User: What chemical problem does this site on 30S ribosomal protein S8, from Candidatus Parvarchaeota, pose for a nanobody?

Target: MTDQVSNALNVIFTSKISAKKECIITPMSNFILKILDIMNKGGYIDKYEVINDARGGFIKVTMNENLNKCKSIRPRLPVKINEIQKYEERFLPAIGFGMLIISTSKGLMTNAEARQNGIGGNLIAYVY

Starting nanobody: EVQLVESGGGLVQAGGSLRLSCVASGIDLEEALIAWYRQPPGNERDWVATIVLSSESYADSVKGRFTVSRDNAKNTLYLQMNSLEPEDTATYYCWDKERKIWGQGTLVTVSS

Predicted starting complex, target first:
Amino acid sequence: MTDQVSNALNVIFTSKISAKKECIITPMSNFILKILDIMNKGGYIDKYEVINDARGGFIKVTMNENLNKCKSIRPRLPVKINEIQKYEERFLPAIGFGMLIISTSKGLMTNAEARQNGIGGNLIAYVY
Amino acid sequence: EVQLVESGGGLVQAGGSLRLSCVASGIDLEEALIAWYRQPPGNERDWVATIVLSSESYADSVKGRFTVSRDNAKNTLYLQMNSLEPEDTATYYCWDKERKIWGQGTLVTVSS
């Protein structure tokens, strides 16, 4: 079975290092769309658009200069609210730089949002 | 059980405007991928617009004239159609990608 999150983030990262203006993500899923929405709100991509065509649909991601790296965290690691800093230090290059995407009982959110809500979850990806 | 019900269609003169509604039951529109399609008489269904999360996208033929929006409190998707042309004549459907469910459609006729 294909890991859709890893594949999608790899396409984005590969497009970044190739200096492409856009990249195409398939297949669509709600989980991937939520990850892209978080990356967009964080300023790491300019936008994402769902394009429906005769062959199904795809997501067009418009790249920007702010993204340095993104990668799925596998295996997905449980994280308690008091452990978030440990994983920030492990996966992110500096304090206050980048973000972790965490799956919580209240949905997908960033490490900053998880702290604000006082909840933990499972680590999904890092972006910087 | 999931249902999508379109309304708001009718007869309008070229250059006019209409707002279509798609009321959903049994699903949460806030995170759903819902799209508008249209089927011109005697033709296949064509994609018009999609809304999901904070993303809106449009077919080239309707960009700048049509706007999709969502009212989460009413669980309703809207399609605002401005500057209508006779080529916009079609039955308009909303579609839930995940469940592959279509509404019954609402007919829009644009007269010259």

Reply: It mixes greasy and polar groups. A target helix presents Leu33 among Asn30, Lys34 and Asp37, beside a strand running from Tyr48 to Ile51 and loops bearing Met28 and Asn52. A binder has to cover the hydrocarbon while giving nearby polar groups partners. All structures and outcomes here are computed, with no affinity measurements behind them. Numbering is sequential along each chain, and every swap is in the binder.

User: What do Glu31→Pro and Leu33→Gln in CDR1 do, with Lys97→His in CDR3?

Reply: The modelled interface improves, making this the incumbent. Pro31 gives up a salt bridge to target Lys34, Gln33 trades leucine's packing against target Val50 for several light contacts, and His97 covers target Met28 as lysine did. Binder Ser57 gains contact with target Glu49. The contacts don't explain the gain, and no single swap can be credited.

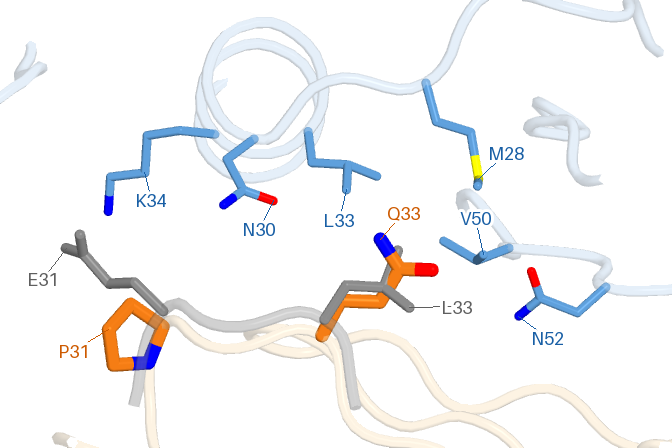
Leu33→Gln and Glu31→Pro near target Asn30, Leu33, Lys34 and Val50, with old side chains gray, new ones orange and target residues blue. Dashes in these pictures mark polar contacts in a single prediction; the text follows the consensus of the predictions, so the two can differ.

User: And Glu56→Arg in CDR2 with Glu98→Asn in CDR3?

Reply: The pair scores above the incumbent and replaces it. Position 56 still only grazes target Glu49, and position 98 still hydrogen-bonds to target Asn30. Removing two negative charges and adding a positive one may suit this partly acidic site, though the swaps aren't separated.

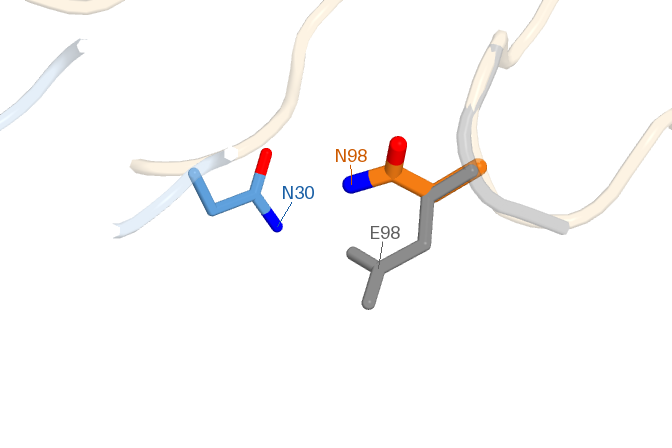
Glu98→Asn beside target Asn30.

User: How does Ser54→Lys in CDR2 fare?

Reply: It is predicted to be strongly deleterious. Serine hydrogen-bonds to target Asp37 through both backbone and side chain; with lysine, no reliable complex emerges. Despite the attractive charge, a long chain probably cannot reproduce that short-range arrangement.

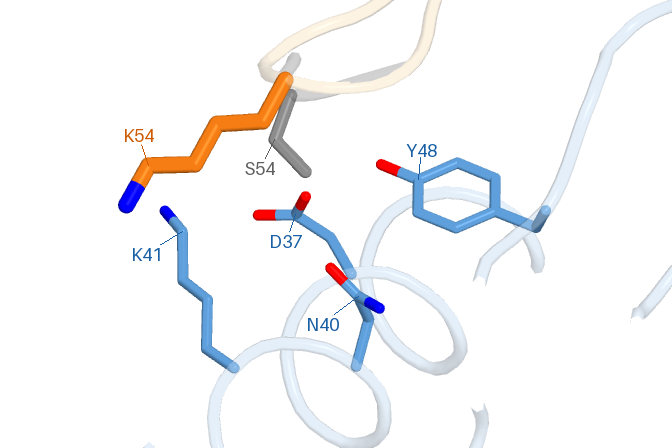
Ser54→Lys laid onto the earlier pose, near target Asp37, Asn40 and Tyr48.

User: What about Asn98→Leu?

Reply: This scores far below the incumbent. The hydrogen bond to target Asn30 gives way to a faint contact. Leucine is similar in size but has no polar tip, which likely leaves the target amide short of a partner.

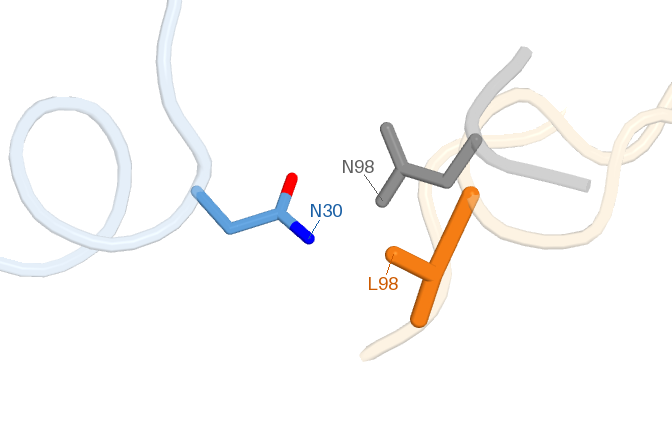
Asn98→Leu next to target Asn30.

User: Suppose Ser54→Asp, His97→Tyr and Asn98→Arg come together?

Reply: The variant underperforms badly in silico. The old residues contact target Asp37, Met28 and Asn30 respectively, while the new ones have no dependable placement. Aspartate facing target Asp37 could be repulsive, but the blame cannot be divided.

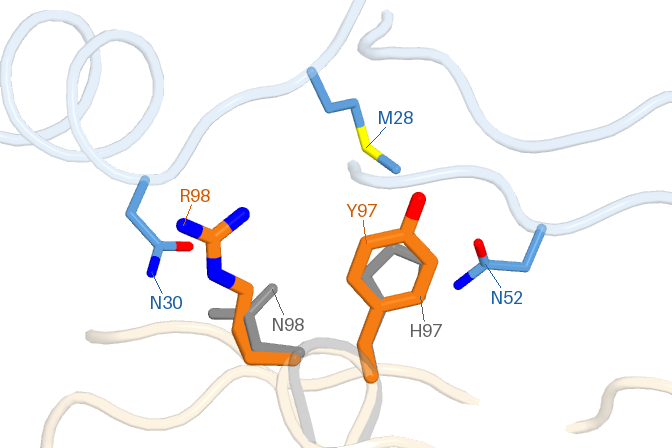
Asn98→Arg and His97→Tyr overlaid on the earlier pose, with target Met28, Asn30 and Asn52.

User: What happens with Thr50→His in CDR2?

Reply: It is predicted to bind more tightly and becomes the incumbent. Like threonine, histidine rests against target Val50 and hydrogen-bonds to target Asn52. The difference lies nearby: binder Gln33 now hydrogen-bonds to target Asn30 and lies against target Leu33. The larger ring may help seat that glutamine.

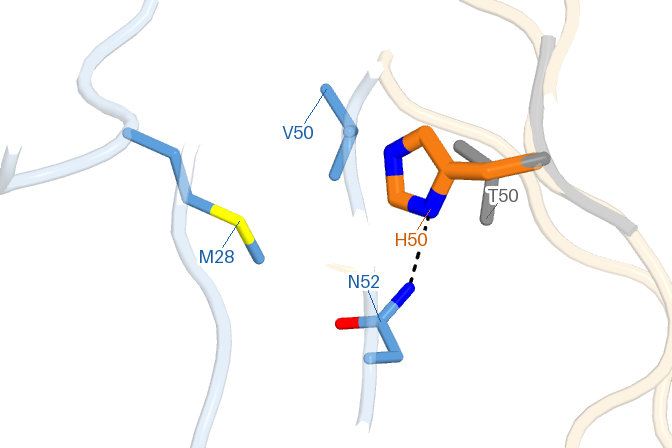
Thr50→His among target Met28, Val50 and Asn52.

User: And Val52→Ile, also in CDR2?

Reply: The modelled interface deteriorates sharply. Valine sits against target Leu33, whereas the isoleucine variant cannot be placed with confidence. Both are greasy and branched, so the extra carbon may simply lack room.

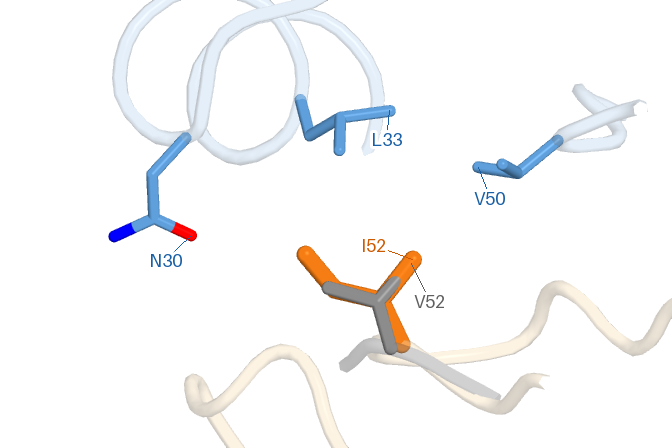
Val52→Ile near target Asn30, Leu33 and Val50.

User: What does Leu53→Val do next door?

Reply: Predicted binding is much weaker. Leucine spans target Leu33, Lys34 and Asp37 along the helix, and valine yields no trustworthy binding mode. A shorter side chain, branched nearer the backbone, probably cannot cover that stretch.

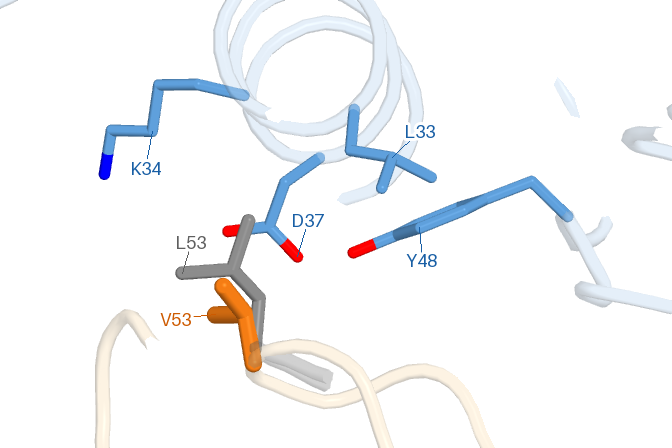
Leu53→Val set on the earlier pose, facing target Leu33, Lys34, Asp37 and Tyr48.

User: How about Arg56→Trp, Ser57→Lys and Asn98→Gly?

Reply: Together they score far below the incumbent, and the complex becomes uncertain. Arg56 only skims target Glu49, but Ser57 hydrogen-bonds to the backbone of target Val50, and Asn98 to target Asn30. Replacing those two polar partners is a plausible cause, though tryptophan's bulk could contribute.

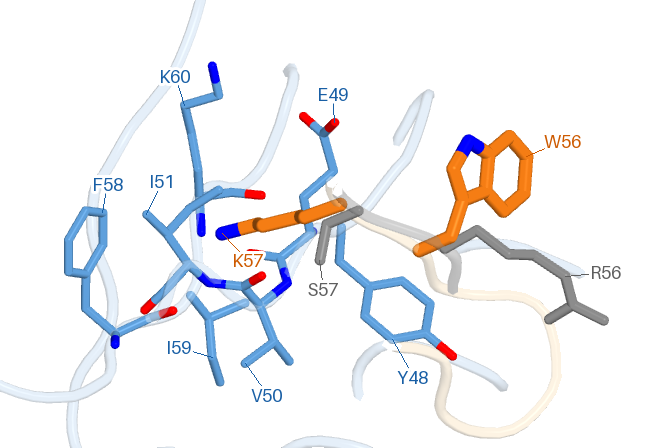
Ser57→Lys and Arg56→Trp laid onto the earlier pose, by target Tyr48, Glu49, Val50 and Ile51.

User: What does the step Pro31→Asn bring?

Reply: It is predicted to be neutral, so Pro31 stays. Either residue merely brushes target Asn30, and the new amide finds no steady partner.

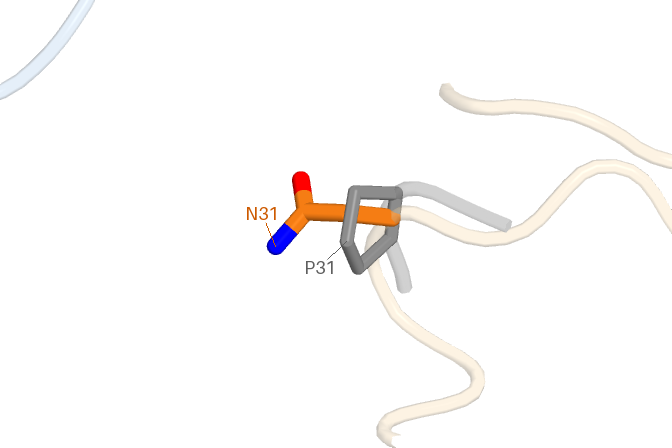
Pro31→Asn, with no target residue close enough to draw.

User: And Pro31→Val?

Reply: Valine scores about level with the incumbent, which stands. It makes the same faint contact with target Asn30. Similar results for a ring, an amide and a branched hydrocarbon suggest that this position lies at the interface's margin.

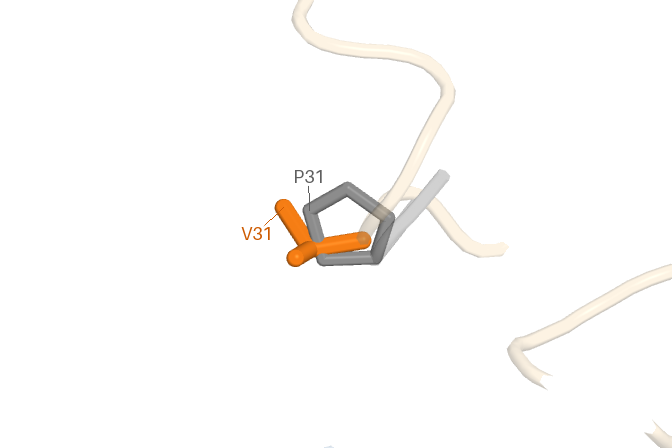
Pro31→Val, with no target residue within drawing range.

User: What comes of Pro31→Asp, His50→Thr and His97→Tyr?

Reply: The combination is predicted to be highly deleterious. Asp31 forms a salt bridge with target Lys34, Tyr97 shifts from target Met28 to hydrogen-bond with target Asn52, and binder Val52 gains contact with target Val50. Thr50 keeps histidine's partners, but binder Gln33 loses its hold on target Asn30 and Leu33. That fits the idea that His50 supports Gln33, without isolating the cause.

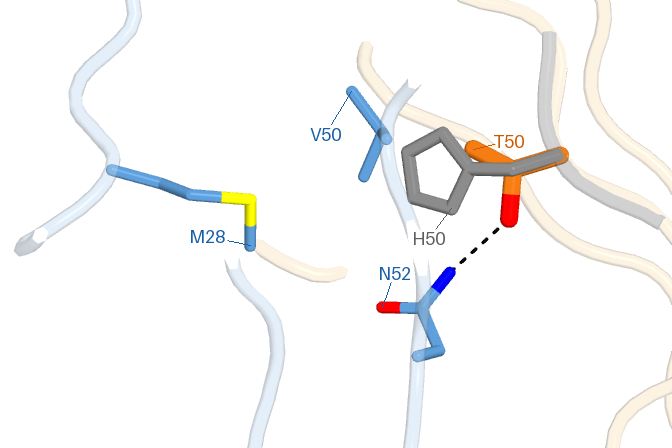
His50→Thr beside target Met28, Val50 and Asn52.

User: What about Ser54→Gly with Ser57→Asp?

Reply: The pair underperforms by a wide margin in silico, with no credible docking. Glycine lacks the hydroxyl that engages target Asp37. Aspartate puts negative charge where Ser57 meets target Glu49 and the Val50 backbone. Either could be responsible.

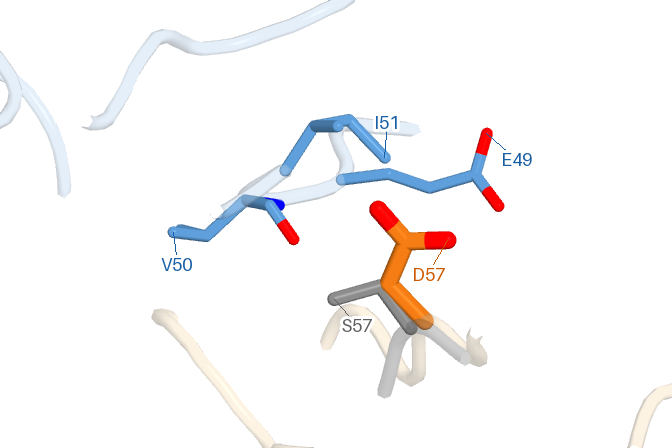
Ser57→Asp overlaid on the earlier pose, near target Glu49, Val50 and Ile51.

User: How does Gln33→Met fare?

Reply: It is predicted to bind far more weakly. Glutamine hydrogen-bonds to target Asn30 and the Met28 backbone while leaning on target Leu33; the methionine variant has no well-defined position. Methionine offers similar reach without the amide, so those hydrogen bonds probably matter.

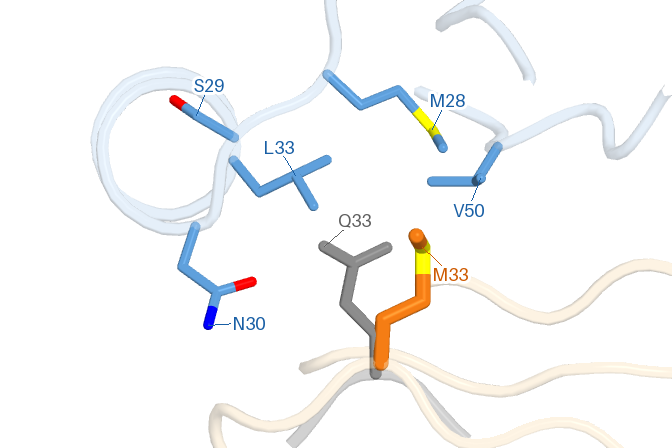
Gln33→Met near target Met28, Asn30, Leu33 and Val50.

User: And Gln33→Val, His50→Thr and Asn98→Asp?

Reply: The modelled interface deteriorates greatly. Val33 loses glutamine's hydrogen bonds and only grazes target Asn30, Leu33 and Val50. Thr50 and Asp98 retain their predecessors' contacts. Position 33 shows the visible loss, but the smaller residue at 50 and the added charge may also cost something.

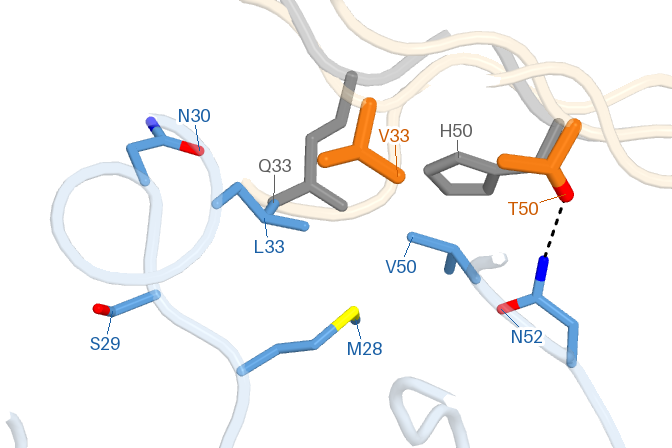
Gln33→Val and His50→Thr with target Met28, Asn30, Leu33, Val50 and Asn52.

User: What do Ser55→Gly, Ser57→Pro and His97→Tyr do?

Reply: They score far below the incumbent and give no convincing complex. Ser55 touches target Tyr48 and hydrogen-bonds to its backbone, Ser57 bonds to the target Val50 backbone, and His97 covers target Met28. Glycine loosens a loop and proline lacks a backbone NH, so the grip on the strand may suffer, although tyrosine could share the blame.

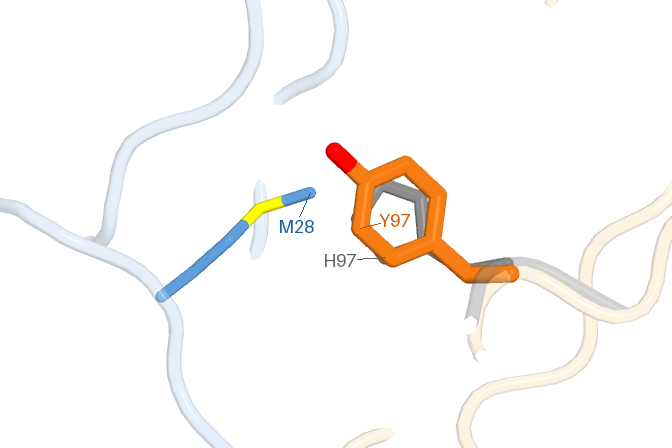
His97→Tyr set on the earlier pose, beside target Met28.

User: What about Gln33→Arg with Ser55→Gly?

Reply: This is predicted to be severely deleterious, with no reliable placement. Arginine can donate hydrogen bonds, but may be too long for glutamine's niche by target Met28 and Asn30. Glycine also removes the serine side chain beside target Tyr48, so the two effects remain entangled.

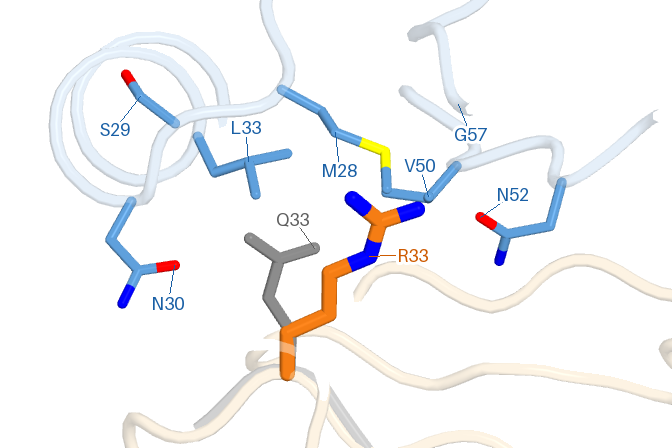
Gln33→Arg laid onto the earlier pose, among target Met28, Asn30, Leu33 and Val50.

User: Which design comes out best, and what does this target want?

Reply: The incumbent carrying Glu31→Pro, Leu33→Gln, Thr50→His, Glu56→Arg, Lys97→His and Glu98→Asn far outperforms the start in silico, with a confidently modelled interface.

Final nanobody: EVQLVESGGGLVQAGGSLRLSCVASGIDLEPAQIAWYRQPPGNERDWVAHIVLSSRSYADSVKGRFTVSRDNAKNTLYLQMNSLEPEDTATYYCWDHNRKIWGQGTLVTVSS

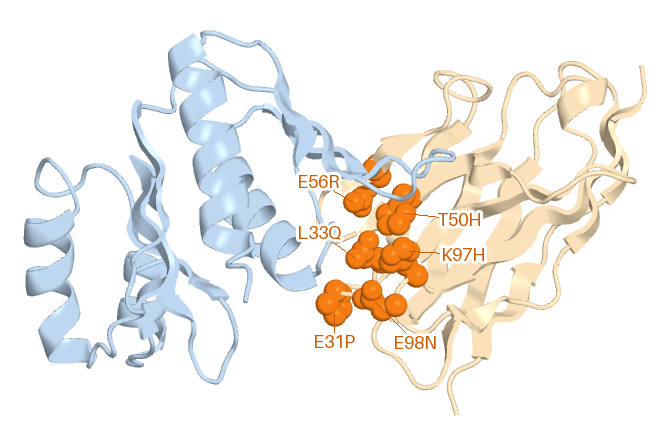
The whole final complex, with the target pale blue, the binder pale orange and side chains that differ from the start as orange spheres.

The predictions favor a closely fitted hydrophobic centre ringed by uncharged hydrogen-bonding groups. Binder Val52 and Leu53 cover target Leu33, and even conservative changes in their size fare poorly. Binder Gln33 and Asn98 offer amides to target Asn30, while His50 meets target Val50 and Asn52 and appears to support Gln33. Small hydroxyl residues suit the rest of CDR2: Ser54 for target Asp37, and Ser55 and Ser57 for the strand's backbone, though the latter two change only in combinations. Binder His97 covers target Met28, and framework Trp47, never varied, lies against target Ile51 and Asn52.

Binder position 31 tolerates several uncharged residues, and the best design does without a salt bridge to target Lys34. The predictions argue against hydrocarbon-like replacements for the two amides, lysine at 54 and resizing the hydrophobic pair. Tyr97 appears only in poorly scoring combinations, so it is suspect but untested alone.